Interviewer: The target is antibiotic biosynthesis monooxygenase from Geodermatophilus obscurus.

Target sequence: MSFIQIVEMRSRDIEELEALYEKWERATEGTATLRRSILTRDRSDPHQVTVIAFFDSYEAAMQNSRLPETTALAEKAAALAEGPLAFRDLDVLDEHPGTTRVSP

Starting minibinder: SLEEIKELEEQTRETLKEIKDKELKKEAEEIFEKAIKKKSKRIAEYMLAYVEAIRKGKQSYEKYKRIVLAMLAN

Modelled complex:
């Protein structure tokens, strides 16, 4: 069952966060179980940051969270955030492909 | 401030009393004893998030535990 992890935080240091995730990606090349990660900021509140991370399973997400590099990422992100990081762990129940009109 | 840290520590103690899982409670108490010595607002905030996640039955408690332990190792 596919799995999504949501990380929410407030931060004024979005450029530093981007650099931190880039460093993590390089450090975990070949060992990470992450399929996709999306870094966002709220359109109405640009210091509200949401990270959406995609995994093949809960076990894959737990394997990723145990990597020393991922713990270091979380600690450093915590230093750039106002208040604690918030986590949501989500089982994917269903997924629908988007429909885009394809003209002949 | 030291006053904010003491408030966070008191909330953590109250939350620990509400934890029913004896093994999780014991582990959190051991980590808390180390966390208090650091006198760090950031550590106290994450320690509270850790025990609150345990109390609410959220698996995120393991993520908070790892963050606290990483901070303590510095």

Designer: Every structure and outcome here is a computed prediction, and none has been checked by experiment.

Interviewer: The first mutant swaps Y to A at position 61, in the binder's fourth helix. What happens?

Designer: Y61 has no lasting contact with the target, and the prediction is essentially unchanged. Alanine makes none either, so the ring seems dispensable. The starting design remains the baseline.

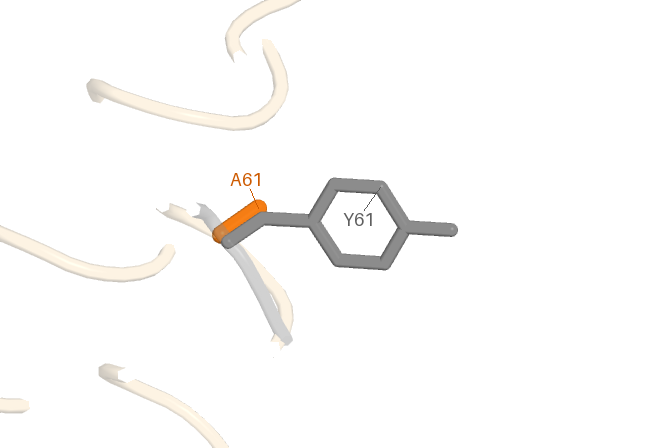
Y to A at position 61, with no target residue near enough to draw; close-ups show old side chains gray, new ones orange and target residues blue. Each close-up shows one of several predicted models, with close polar atoms joined by dashes; only those that persist from model to model count as bonds in the text.

Interviewer: What about E to I at position 9, with R to K at position 42?

Designer: E9, in the first helix, is off the interface, while R42, in the third, hydrogen-bonds to the backbone of target A78 and A81. The predicted effect is positive, making this the baseline. Lysine keeps those bonds and I9 stays clear of the target, so contacts don't explain the gain, and neither swap can take sole credit.

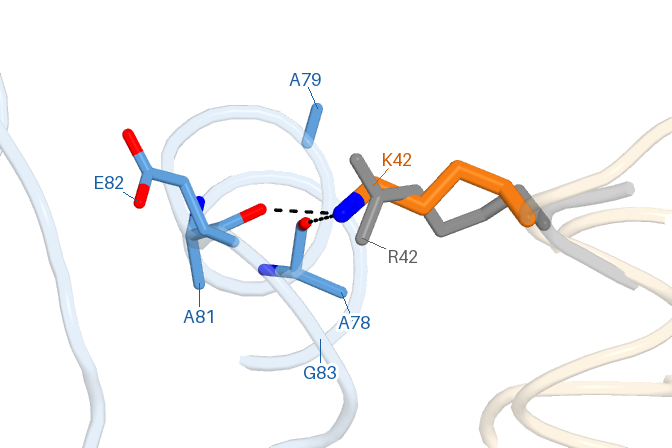
R to K at position 42, with target A78, A81 and neighboring residues.

Interviewer: And K to H at position 63?

Designer: K63, in the fourth helix, lies against target F87 and forms a salt bridge with D89. The mutant comes out ahead in the prediction and becomes the baseline. Histidine keeps the F87 contact and hydrogen-bonds to target Q5 and D89, although binder S60 loses its packing against F87. A compact polar ring probably suits this mix of aromatic and polar neighbors.

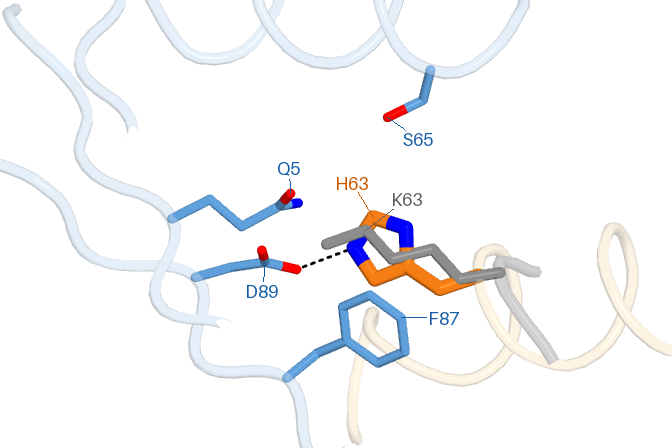
K to H at position 63, with target Q5, S65, F87 and D89.

Interviewer: Next is R to Y at position 55.

Designer: R55, in the third helix, doesn't engage the target. The predicted effect is neutral, and tyrosine finds no partner either. The baseline stays.

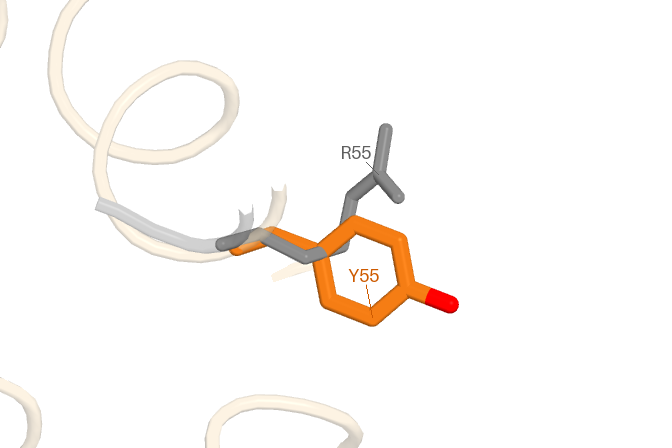
R to Y at position 55, with no target residue within drawing range.

Interviewer: How about Y to Q at position 64?

Designer: Y64 hydrogen-bonds to the backbone of target L85 and rests against L85 and F87. The predicted effect is strongly negative, so tyrosine stays. Glutamine preserves the hydrogen bond and the F87 contact but loses the packing against L85. That suggests the ring's broad hydrophobic surface matters, beyond the bond itself.

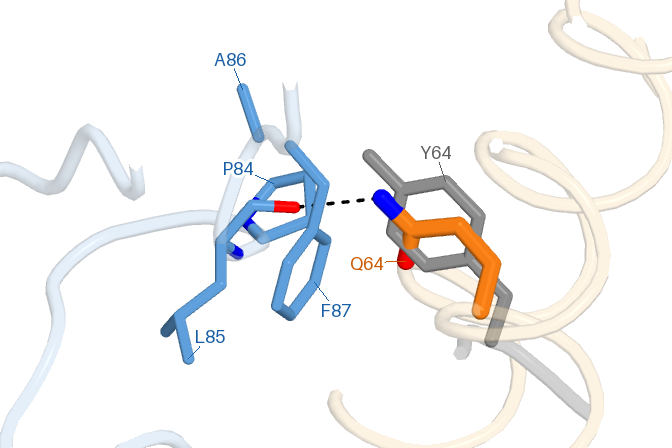
Y to Q at position 64, with target P84 through F87.

Interviewer: What does H to S at position 63 do?

Designer: H63 bonds to target Q5 and D89 and contacts F87. Serine comes out behind in the prediction and is dropped. It still meets F87 but seems too short for those hydrogen bonds. Contacts gained elsewhere, binder E45 with target P84 and binder R66 with target S65, don't compensate.

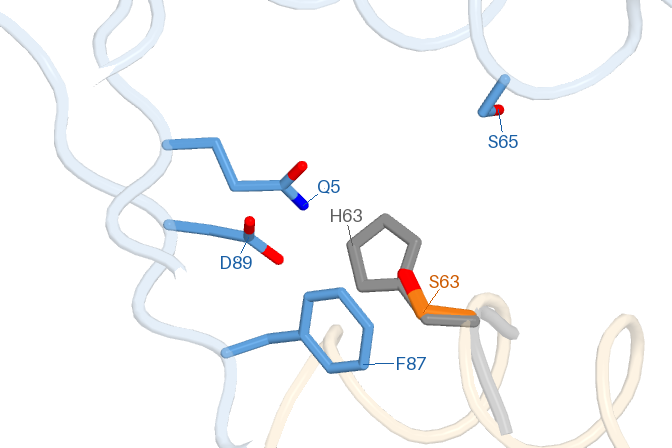
H to S at position 63, with target Q5, S65, F87 and D89.

Interviewer: Now E to K at position 45, with N to E at position 74.

Designer: E45 only grazes target G83 and P84, while N74, the binder's last residue, hydrogen-bonds to target E75. The pair falls far behind in the prediction and is discarded. K45 brushes P84, and E74 puts a negative charge against target E75 in place of the bond. Repulsion is a plausible cause, though the swaps aren't separated.

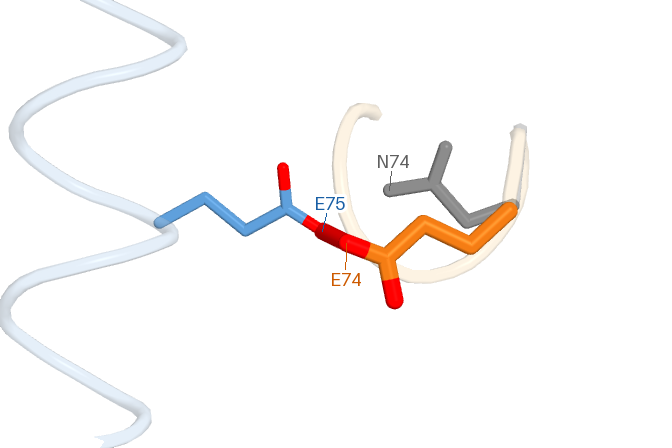
N to E at position 74, with target E75.

Interviewer: And M to A at position 71?

Designer: M71, late in the fourth helix, lightly contacts target E75 and A78. The predicted effect is negative, so methionine remains. Alanine only skims E75 and no longer reaches A78. The longer side chain may help fill the space beside that target helix.

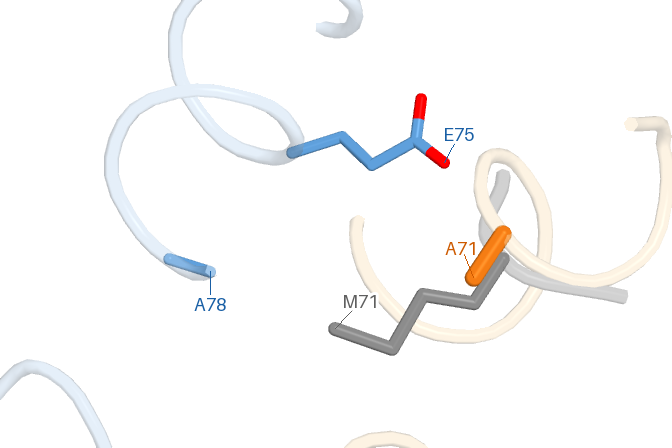
M to A at position 71, with target E75 and A78.

Interviewer: What about Y to V at position 46, plus I to M at position 67?

Designer: Y46 nestles against target A78 and P84 and hydrogen-bonds to the L85 backbone. I67 contacts target A74 and F87. This mutant comes out far behind in the prediction, and the baseline holds. M67 keeps isoleucine's partners, but V46 loses all of tyrosine's. Binder A49 also leaves P84, while K42 gains packing against A78. Losing tyrosine is the likelier cause, although methionine could contribute.

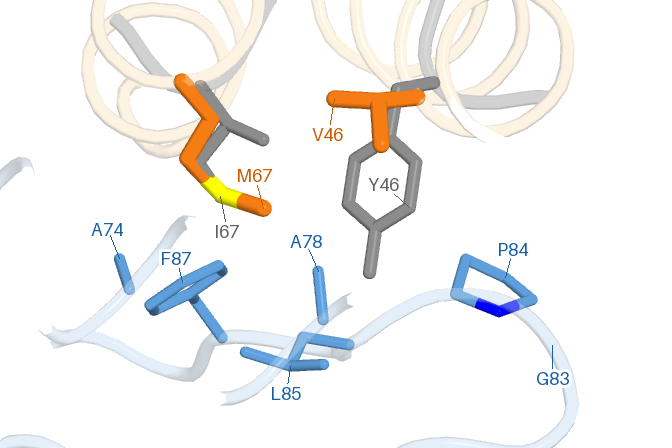
Y to V at position 46 and I to M at position 67, with target A74, A78, P84, L85 and F87.

Interviewer: Then A to K at position 70?

Designer: A70 sits against target E75. The prediction stays about level, so alanine is retained. Lysine forms a salt bridge with E75 and reaches target T71 and A72, while binder E45 settles against P84. The added contacts bring no clear benefit, perhaps because immobilizing and partly dehydrating a lysine has its own cost.

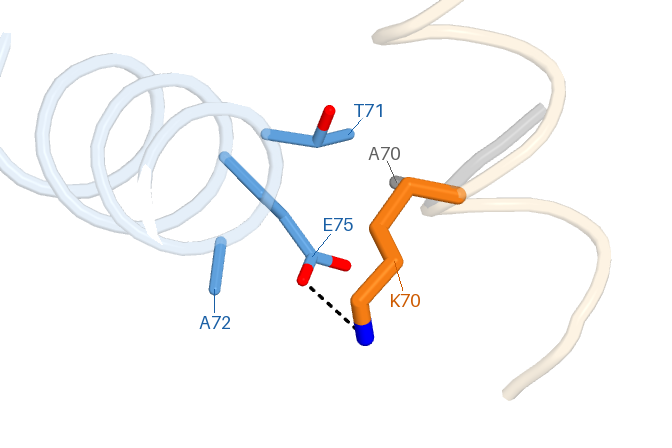
A to K at position 70, with target T71, A72 and E75.

Interviewer: And E to D at position 62?

Designer: Binder E62 just brushes target Y58 and M62. The predicted effect is negligible, leaving the baseline alone. The shorter aspartate gives up those contacts, which apparently contribute little.

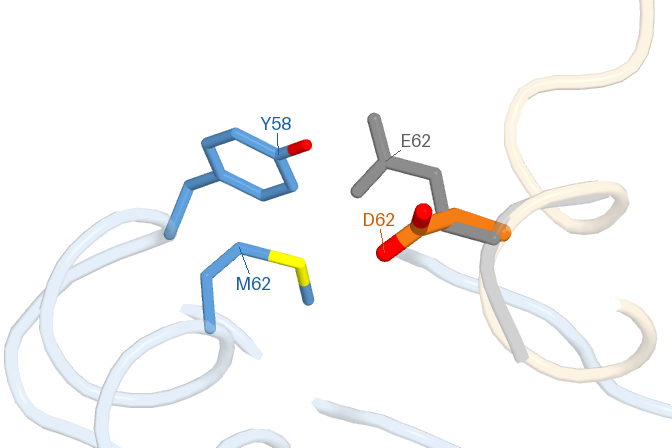
E to D at position 62, with target Y58 and M62.

Interviewer: Next, Q to R at position 59, with H to F at position 63.

Designer: Q59 grazes target Y58, and H63 has its bonds to Q5 and D89 beside F87. The predicted effect is sharply negative, and neither swap is kept. R59 hydrogen-bonds to Y58, and F63 presses against target Q5, M62, S65 and F87. Phenylalanine cannot replace histidine's hydrogen bonds, which may explain the loss, though arginine's share is unknown.

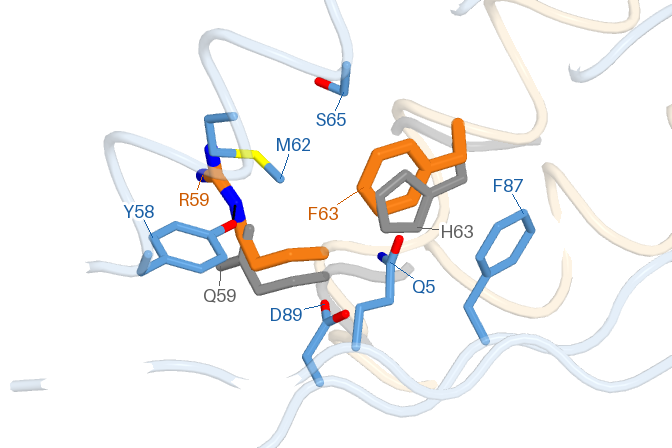
Q to R at position 59 and H to F at position 63, with target Q5, Y58, M62, S65, F87 and D89.

Interviewer: What about H to L at position 63 on its own?

Designer: Histidine's partners are again target Q5, D89 and F87. Leucine lands far behind in the prediction, so H63 stays. Only its F87 contact survives, though binder S60 regains F87 and binder R66 bonds to target S65. Taken together, the variants here suggest a need for polar groups that can reach D89 and, ideally, Q5.

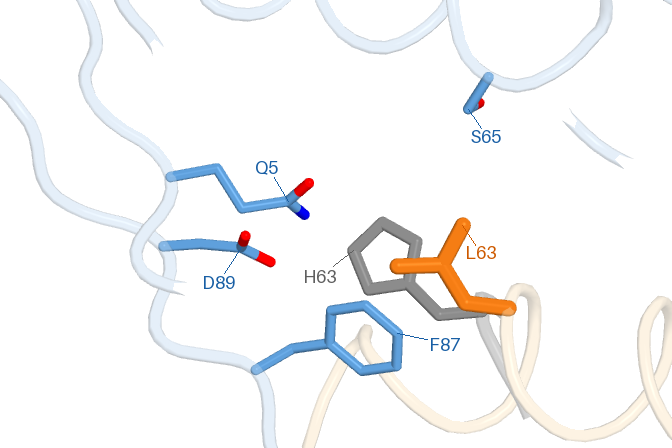
H to L at position 63, with target Q5, S65, F87 and D89.

Interviewer: And S to T at position 60?

Designer: S60 makes only glancing contact with target F87 and D89. Threonine comes out ahead in the prediction and joins the baseline. It fits against both residues, probably because its extra methyl group fills a small gap while the hydroxyl keeps the position polar.

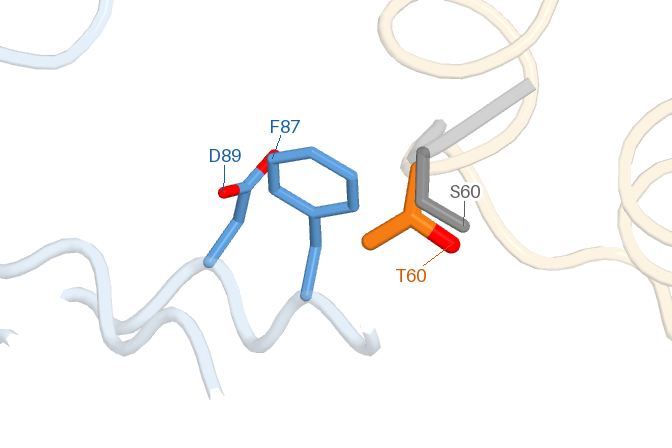
S to T at position 60, with target F87 and D89.

Interviewer: How about E to K at position 30, with Q to D at position 59?

Designer: Neither E30, in the second helix, nor Q59 holds a contact with the target in this baseline. The predicted effect is neutral, and both are left as they were. K30 stays off the interface. D59 brings a like charge near target D89, without an evident penalty in this pairing.

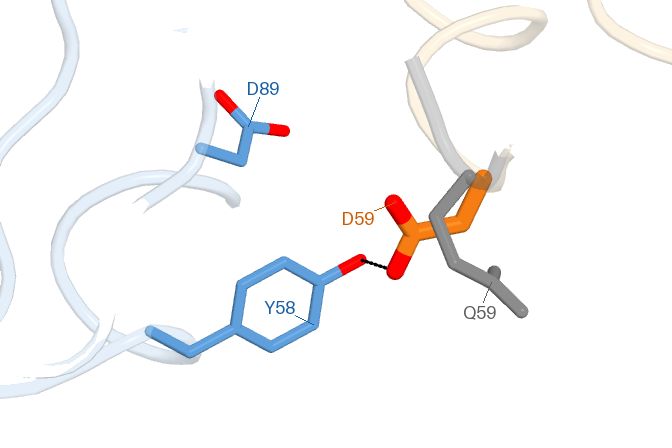
Q to D at position 59, with target Y58 and D89.

Interviewer: Then R to K at position 66?

Designer: Binder R66 skims target M62, S65, R66 and T71. The mutant roughly ties in the prediction and isn't adopted. Lysine hydrogen-bonds to the side chain and backbone of S65, but binder H63 loses a contact it has with M62 in this baseline. The changes may offset each other.

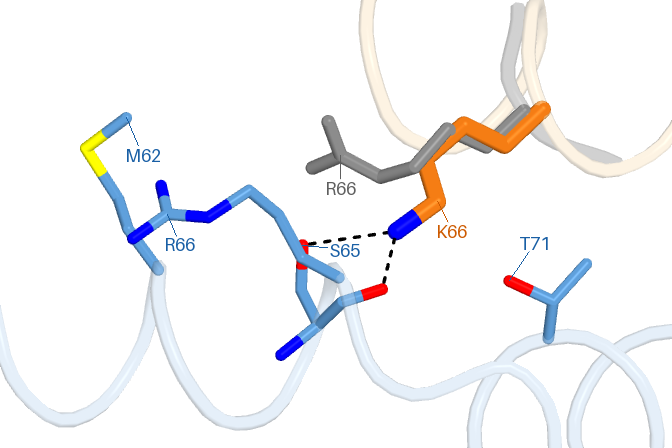
R to K at position 66, with target M62, S65, R66 and T71.

Interviewer: And T to V at position 15, with I to K at position 36?

Designer: T15 and I36, in the first two helices, don't engage the target. The prediction hardly moves, so the baseline stands. Their replacements also stay out of contact.

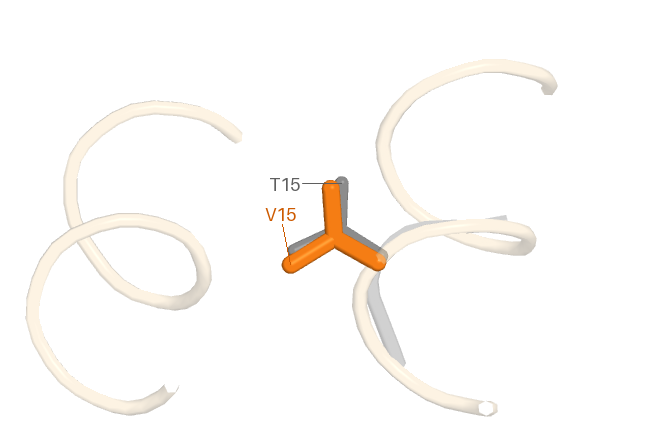
T to V at position 15, with no target residue near enough to show.

Interviewer: What of E to R at position 45, with Y to D at position 46?

Designer: Both original residues lie against target P84, and Y46 also meets A78 and bonds to the L85 backbone. The predicted effect is heavily negative, and the pair is rejected. No reliable bound arrangement emerges, so new contacts can't be assigned. Replacing a ring with a short, charged side chain on a nonpolar patch is a plausible cause, but arginine may share the blame.

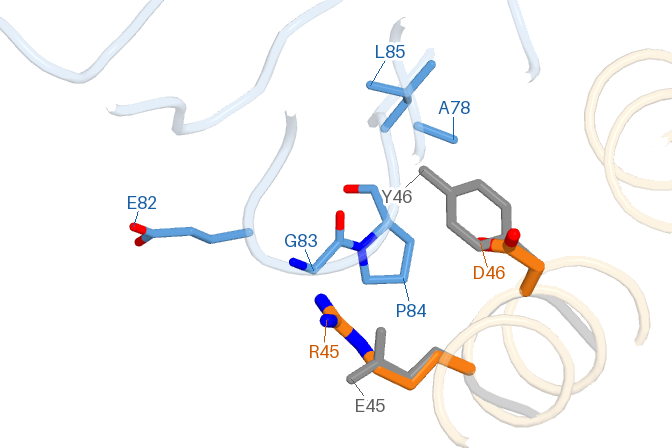
E to R at position 45 and Y to D at position 46, overlaid on the baseline's pose, with target A78 and E82 through L85.

Interviewer: And Q to K at position 11, with S to N at position 40?

Designer: Q11, in the first helix, and S40, in a loop, have no stable target partners. The predicted effect is neutral, and the new residues gain none. The baseline is unchanged.

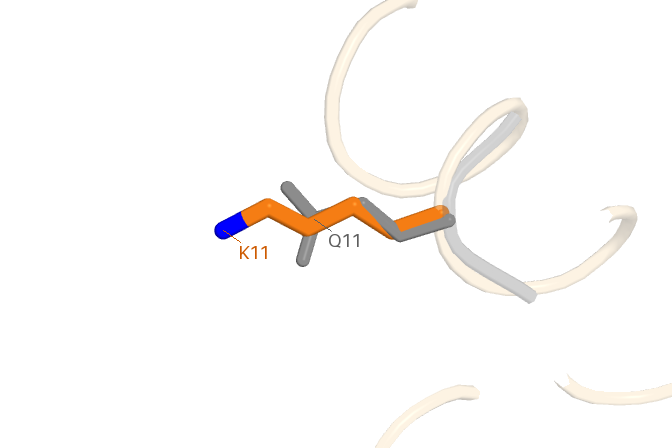
Q to K at position 11, with no target residue close enough to appear.

Interviewer: Which design is best overall?

Designer: The one carrying E to I at position 9, R to K at position 42, K to H at position 63 and S to T at position 60. It comes out far ahead of the start in the prediction, with a confidently modelled interface.

Final sequence: SLEEIKELIEQTRETLKEIKDKELKKEAEEIFEKAIKKKSKKIAEYMLAYVEAIRKGKQTYEHYKRIVLAMLAN

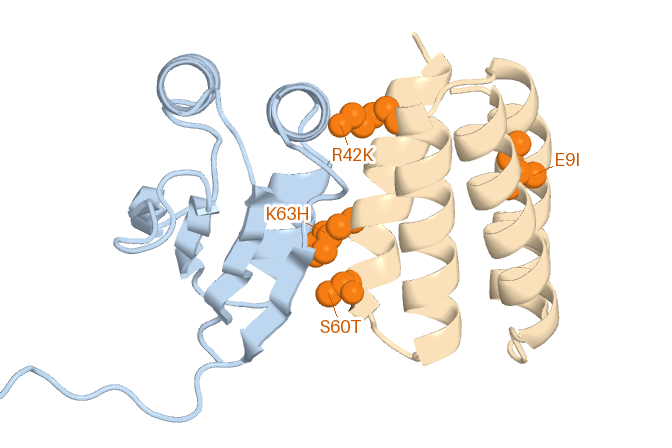
The final complex, with the target pale blue, the binder pale orange and side chains that differ from the start as orange spheres.

Interviewer: What does this target want from a binder?

Designer: The predictions favor tyrosines at binder positions 46 and 64, covering the target's nonpolar A78, P84, L85 and F87 while bonding to the L85 backbone. Beside F87 and D89, they favor small, polar threonine at 60 and histidine at 63, which also reaches Q5.

Around that core, binder K42 bonds to the target's A78 and A81 backbone, E45 and A49 meet P84, and I67 covers A74 and F87. Near target E75, the favored design has alanine at 70, a long nonpolar methionine at 71 and a neutral hydrogen-bonding asparagine at 74.

The predictions disfavor shrinking Y64 or M71 and putting a tiny or purely hydrophobic residue at 63. Replacing Y46 or placing an acid at 74 also looks risky, though that evidence comes from paired swaps. Extra salt bridges or hydrogen bonds at the rim bring no clear predicted gain.